Researcher: The site on this bacterial cyclic nucleotide-binding protein mixes nonpolar side chains with acidic and basic ones, so a binder faces the problem of covering greasy surface without stranding charges away from water.

The target is: MNPAELFRQETGALHLAPGDSLFREGDKGDKMYVLLEGEMEILLGDFVLETVGQGALIGEMALIDKSPRTASAVAKTSCRLAEIDRRRFHFLVQQTPHFATHVMKTLADRLRQMNAVAAAR

The starting minibinder is: MKKKKKDEDDEEDEEEEDELFEKFKKKLKSPGDGNYDDILEIIEEIAKKSNPKNLLEDLKELLKIYKKQFKKFAKIMKQ

Predicted structure:
């Protein structure tokens, strides 16, 4: 299941215009986001690390500590996002096993991709 | 109060869940050799067998692992 389906009825979705920053590298943050519509770029400095689309998890590291954002997230298109604080994350995990498996699959896939890039260097 | 509950069965299930998550972490560290289907199968098994509290703790640990690896990766990409 695409996690964006869990948020089809999201009435408080955050909306971004192309070029808007969701957050910048070094910002404080305590929420993660699920991209409901549109495309976002993830950047290290000016380098585009990844372009993500519907269903993507953004800023999930904020759920484990208060470290500054490790990258910037900038809208490439118009975007709608669900905001998920720690309490909402816990609720979703407890009530929606599909959300939990999506998080695990997303992180596993990202780890494998990073390991493959590192091994090629 | 006499509402003590013996949770011996729960303790045994927690050991299985811990072993399953350790297997998952081990598979993540191995460079890919076509084992992605195995990882997906383990994820589904963890979700099926874990209670919500254990599943939450597993997700938090996975996020910590991801954060460490992302920081290493980010240093490489900025070089």
């Amino acid at each position: 299941m695409n996690p964006a389906e869990l948020f089809r009825q999201e009435t408080g979705a955050l909306h971004l215009a192309p070029g808007d920053s969701l957050f910048r590298e070094g910002d404080k943050g305590d929420k993660m986001y699920v991209l409901l519509e549109g495309e976002m770029e993830i950047l290290l400095g000016d380098f585009v690390l990844e372009t993500v689309g519907q269903g993507a998890l953004i800023g999930e590291m904020a759920l484990i500590d208060k470290s500054p954002r490790t990258a910037s997230a900038v809208a490439k298109t118009s975007c709608r996002l669900a905001e998920i604080d720690r309490r909402r994350f816990h609720f979703l995990v407890q009530q929606t096993p599909h959300f939990a498996t999506h998080v695990m699959k997303t992180l596993a896939d990202r780890l494998r991709q990073m390991n493959a890039v590192a091994a090629a260097r | 109060m006499k509402k003590k509950k013996k949770d011996e069965d729960d303790e045994e299930d927690e050991e299985e869940e811990d072993e399953l998550f350790e297997k998952f972490k081990k598979k993540l560290k191995s460079p890919g050799d076509g084992n992605y289907d195995d990882i997906l199968e383990i994820i589904e098994e963890i979700a099926k067998k874990s209670n919500p509290k254990n599943l939450l703790e597993d997700l938090k640990e996975l996020l910590k692992i991801y954060k460490k690896q992302f920081k290493k990766f980010a240093k490489i990409m900025k070089q």

How do they meet?

Modeller: Binder helix 3 runs from target Q94, past M104 and L111, to the strand residues L44 and F47. Helices 1 and 2 add contacts around target K105, A108 and R112. All structures and binding effects here are predictions, not measurements, and may be mistaken.

Researcher: Each trial mutates the best binder so far, the incumbent. What does K27L do in helix 1?

Modeller: K27 has no stable contact with the target, and predicted affinity is essentially unchanged. Leucine finds no partner either, so the starting design remains the incumbent.

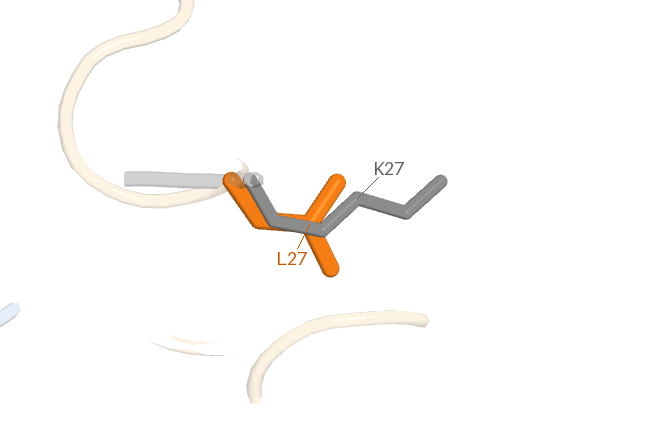
Binder K27L, with the old side chain gray and the new one orange; target residues, blue in close-ups, are too distant to appear here. Dashes in these pictures mark polar contacts in a single prediction; the text counts only contacts that most of the models share.

Researcher: What about L59A, in helix 3?

Modeller: L59 nestles among target F89, V93, A100, V103 and M104. The mutation is predicted to weaken binding and is dropped. Alanine only grazes F89, V93 and M104, probably leaving this hydrophobic hollow underfilled.

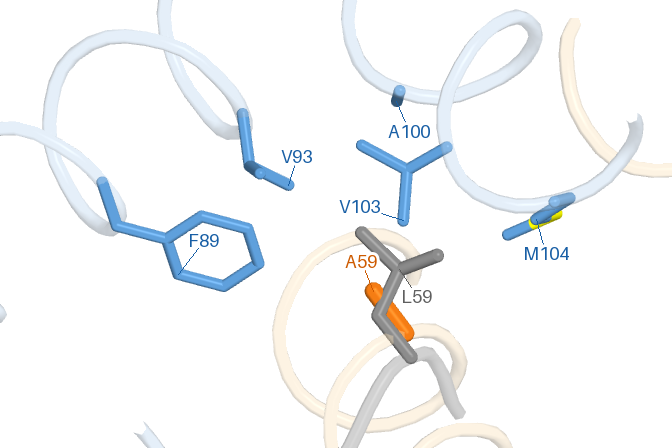
Binder L59A with target F89, V93, A100, V103 and M104.

Researcher: And K27L together with K60L?

Modeller: K27 is off the interface, while K60, in helix 3, brushes target I64 and H90. The pair comes out ahead in the prediction and becomes the incumbent. L27 still has no partner, and L60 only skims target F89 and H90. Since K27L alone is neutral, K60L probably supplies the gain, though such light contacts do not explain it.

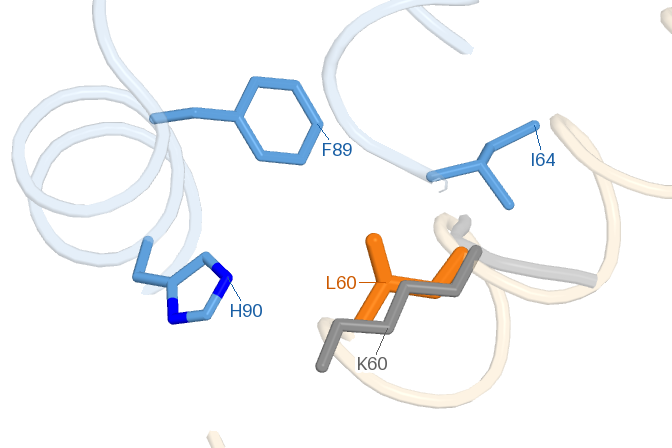
Binder K60L with target I64, F89 and H90.

Researcher: How do L62M and F73R fare, both in helix 3?

Modeller: L62 rests on target M104 and L107, and F73 on L49, M114 and V117. Predicted affinity decreases, so neither is kept. M62 retains the leucine's partners, whereas R73 stays on target M114, hydrogen-bonds to N115 and leaves L49 and V117. Losing the ring's nonpolar cover is a plausible cost, but the two mutations are not separated.

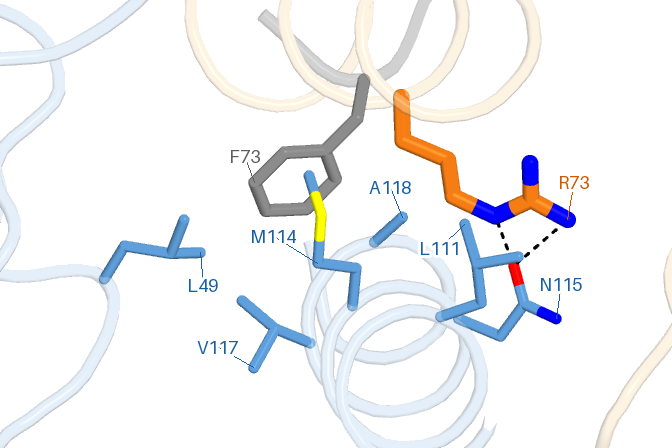
Binder F73R with target L49, M114, N115 and V117.

Researcher: What happens with I39T in helix 2 and L55V in helix 3?

Modeller: I39 lies against target R112, and L55 against V93 and A100. The predicted effect is strongly negative, and the incumbent stands. T39 only just reaches target A108, while V55 keeps V93 alone. Binder loop residues G32 and N35 also lose their hydrogen bonds to target R112. Shorter side chains may loosen two regions at once, with the share of each unknown.

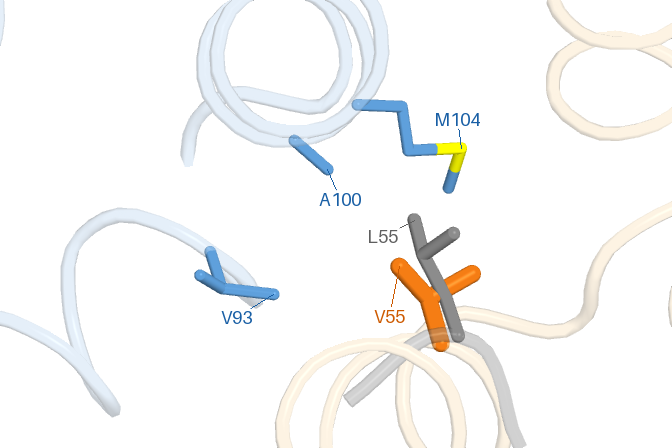
Binder L55V with target V93, A100 and M104.

Researcher: What about Y66R with F70N, further along helix 3?

Modeller: Both rings touch target M61 and M114. Y66 also meets target L107, R110 and L111, and F70 meets target L49 and T70. This pair comes out behind in the prediction and is discarded. R66 keeps some packing but brings positive charge close to target R110, and N70 merely brushes M61. Repulsion and lost aromatic packing could both contribute.

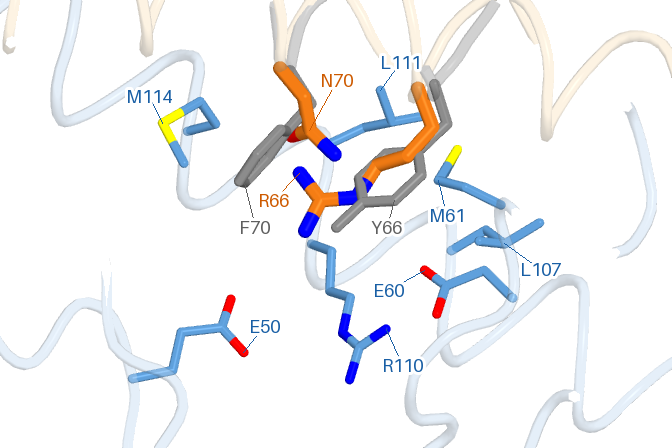
Binder Y66R and F70N with target M61, L107, R110, L111 and M114.

Researcher: And Q69M, in the same stretch?

Modeller: Q69 leans on target L111. Methionine is predicted to be tolerated, with no clear gain, so glutamine stays. M69 meets the same leucine, and binder F70 picks up target L44. A more hydrophobic side chain apparently adds little at position 69.

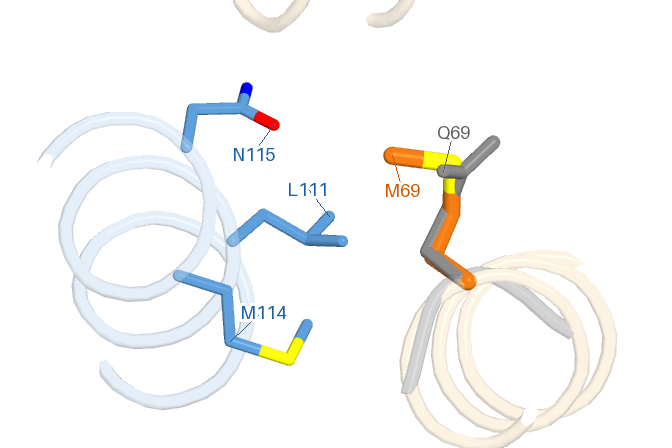
Binder Q69M with target L111, M114 and N115.

Researcher: What do L55I and I76S do, at opposite ends of helix 3?

Modeller: L55 contacts target V93 and A100, and I76 contacts R121. Together they are predicted to be damaging and are not retained. I55 keeps both partners, while S76 exchanges packing for a backbone hydrogen bond to R121. Binder K78 also slips off target L44. The cost might lie in serine's smaller surface or in branching near the backbone at 55, which isoleucine shares with valine.

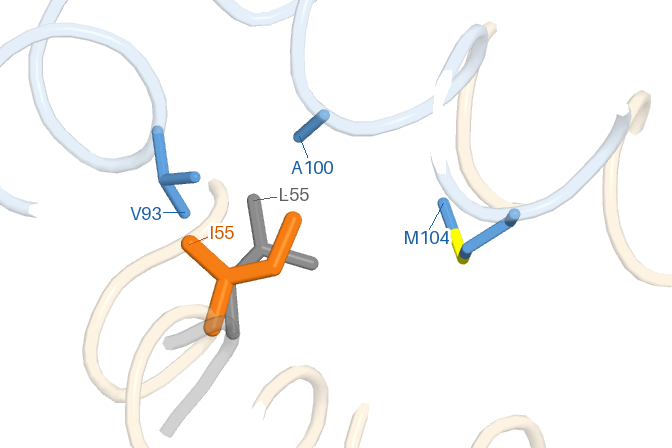
Binder L55I with target V93, A100 and M104.

Researcher: How about L56W?

Modeller: L56, early in helix 3, sits against target F89, H90 and V93. Predicted affinity decreases, and leucine stays. Tryptophan keeps those partners and adds target R86, but binder L28 leaves target A108, and the loop's hydrogen bonds to target R112 disappear. The bulky ring may shift how the whole binder sits.

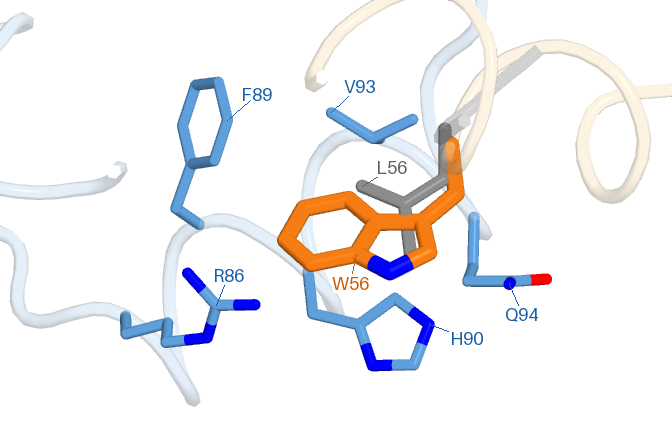
Binder L56W with target R86, F89, H90, V93 and Q94.

Researcher: What does Q69E do?

Modeller: The glutamine's partner is still target L111. This mutation is predicted to strengthen binding, and it joins K27L and K60L in the incumbent. E69 rests on L111 too, with no new salt bridge, so the contacts do not explain the gain. Longer-range attraction to the arginines on that target helix is one possibility.

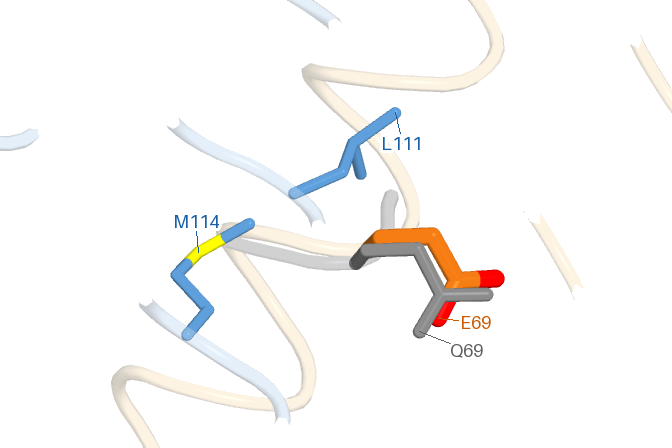
Binder Q69E with target L111 and M114.

Researcher: And L63I, in the middle of helix 3?

Modeller: L63 fits among target E60, I64, F89 and L107. The prediction is about level, leaving the incumbent in place. Isoleucine holds E60 and I64 but gives up F89 and L107, suggesting some freedom of shape here for a nonpolar side chain of the same size.

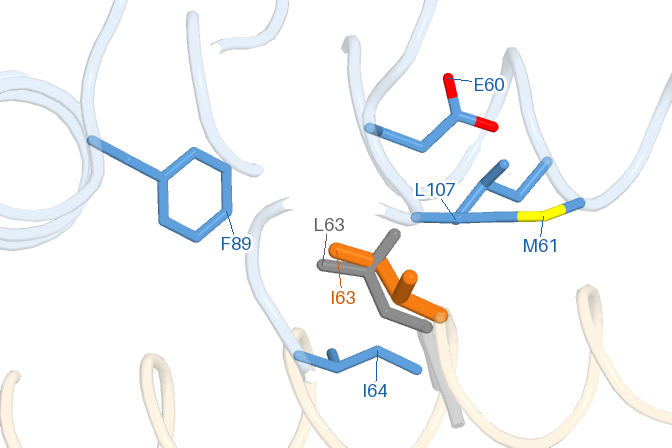
Binder L63I with target E60, I64, F89 and L107.

Researcher: What comes of A74K, toward the end of that helix?

Modeller: A74 touches target L44. The predicted effect is neutral, and alanine stays. K74 keeps L44, forms a salt bridge with target E25 and hydrogen-bonds to the backbone of target T70. Meanwhile, binder K78 loses both E25 and L44, so one lysine seems simply to take over from another.

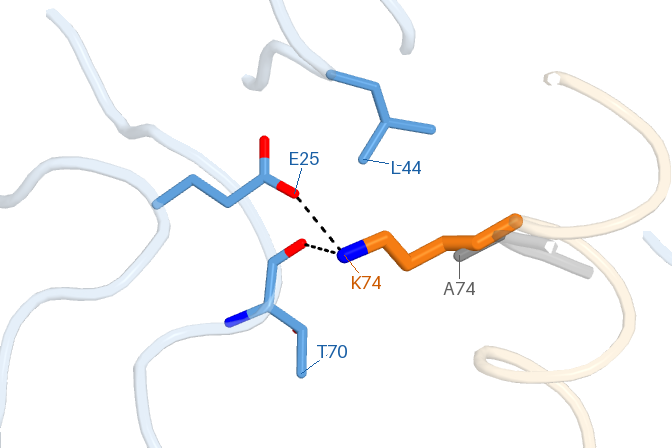
Binder A74K with target E25, L44 and T70.

Researcher: What about L56E combined with L59A?

Modeller: In the incumbent, L56 touches target H90, V93 and Q94, while L59 touches V93, A100, V103 and M104. The combination is predicted to weaken binding and is set aside. E56 lies along target F89, H90 and V93, hydrogen-bonding to H90, but A59 retains only M104. Given its earlier result alone, L59A could be enough to explain the loss.

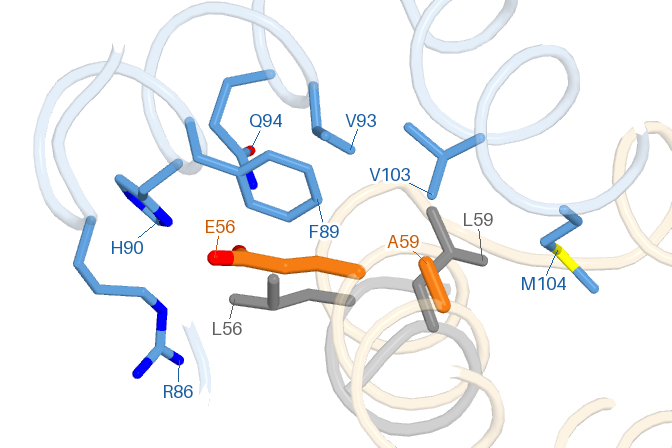
Binder L56E and L59A with target F89, H90, V93, Q94, V103 and M104.

Researcher: How does L63D fare?

Modeller: The leucine again starts among target E60, I64, F89 and L107. Predicted affinity decreases sharply, so L63 remains. Aspartate keeps I64 but lands near the like charge of target D65, and binder K64 and K67 both come away from target I64. Since isoleucine is tolerated despite also losing F89 and L107, the likely problem is placing a carboxylate in a greasy spot bordered by acids.

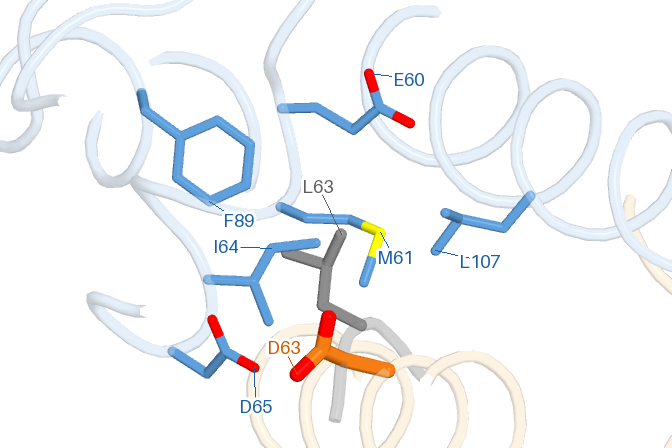
Binder L63D with target E60, I64, D65, F89 and L107.

Researcher: And K53D with M77H, at the two ends of helix 3?

Modeller: K53 lightly touches target Q94, while M77 spans L44, F47, V117 and R121. The predicted effect is negative, and neither is carried forward. D53 gains a hydrogen bond to Q94, but H77 makes only glancing contact with L44 and V117. Lost methionine packing may outweigh the new bond, although neither mutation is seen alone.

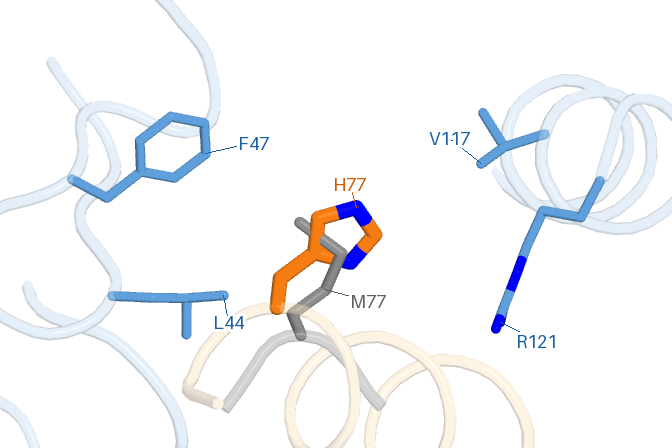
Binder M77H with target L44, F47, V117 and R121.

Researcher: What does L56E do by itself?

Modeller: L56 starts against target H90, V93 and Q94. Glutamate is predicted to be tolerated but does not displace the incumbent. It contacts target F89 and H90, and its hydrogen bond to the histidine perhaps offsets lost nonpolar contact. This supports L59A as the cause of the earlier pair's decline.

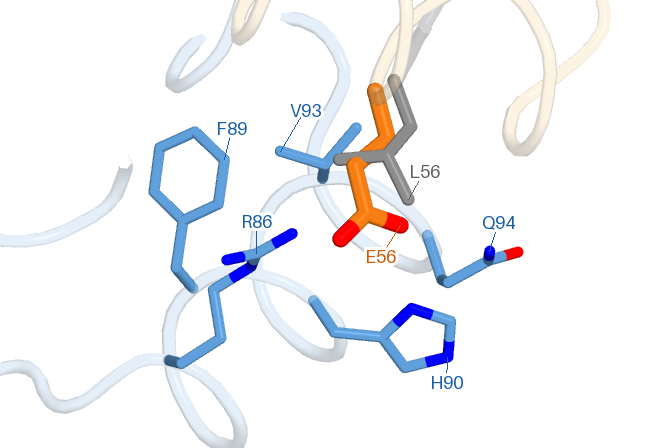
Binder L56E with target F89, H90, V93 and Q94.

Researcher: What happens with E69W and F73H?

Modeller: E69 rests on target L111, and F73 on L49, M114 and V117. The pair comes out far behind in the prediction and is rejected. W69 spreads over target L111, M114 and N115, while H73 scarcely reaches M114. Both trials that replace F73 lose nonpolar contact there, which suggests the phenyl ring matters. However, this one also removes the favorable glutamate, so the blame cannot be assigned.

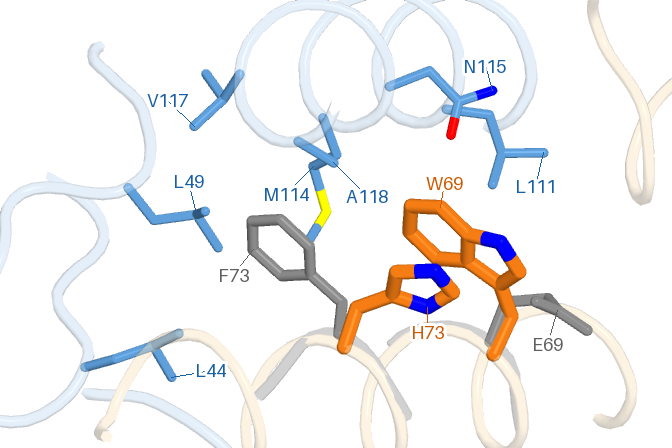
Binder E69W and F73H with target L49, L111, M114, N115 and V117.

Researcher: Which design is best overall?

Modeller: The one carrying K27L, K60L and Q69E. It comes out far ahead of the start in the prediction, and its interface is modelled with confidence.

Its sequence is: MKKKKKDEDDEEDEEEEDELFEKFKKLLKSPGDGNYDDILEIIEEIAKKSNPKNLLEDLLELLKIYKKEFKKFAKIMKQ

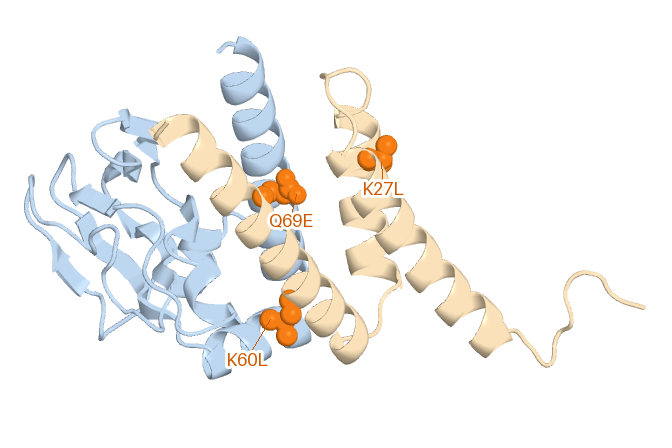
The final complex, with the target pale blue, the binder pale orange and the side chains changed by K27L, K60L and Q69E as orange spheres.

Researcher: So what does this target want from a binder?

Modeller: The predictions favor a continuous nonpolar face on helix 3. The clearest cases are binder L59, large enough to fill the hollow by target V103 and M104, and leucine or isoleucine at 63. Paired mutations suggest, less directly, keeping the aromatic Y66, F70 and F73 around target M114, along with binder I39, L55, I76 and M77. Polar contacts border this face in the best model, linking binder K67 to target D65, K78 to target E25, and G32 and N35 to target R112.

The predicted gains come at lightly engaged positions, with glutamate favored at 69 and probably leucine at 60. Position 56 accepts leucine or glutamate. The predictions argue against tryptophan at 56, alanine at 59 and especially aspartate at 63, and more tentatively against trading large nonpolar side chains for polar ones. A new hydrogen bond or salt bridge has to be weighed against the contacts it displaces.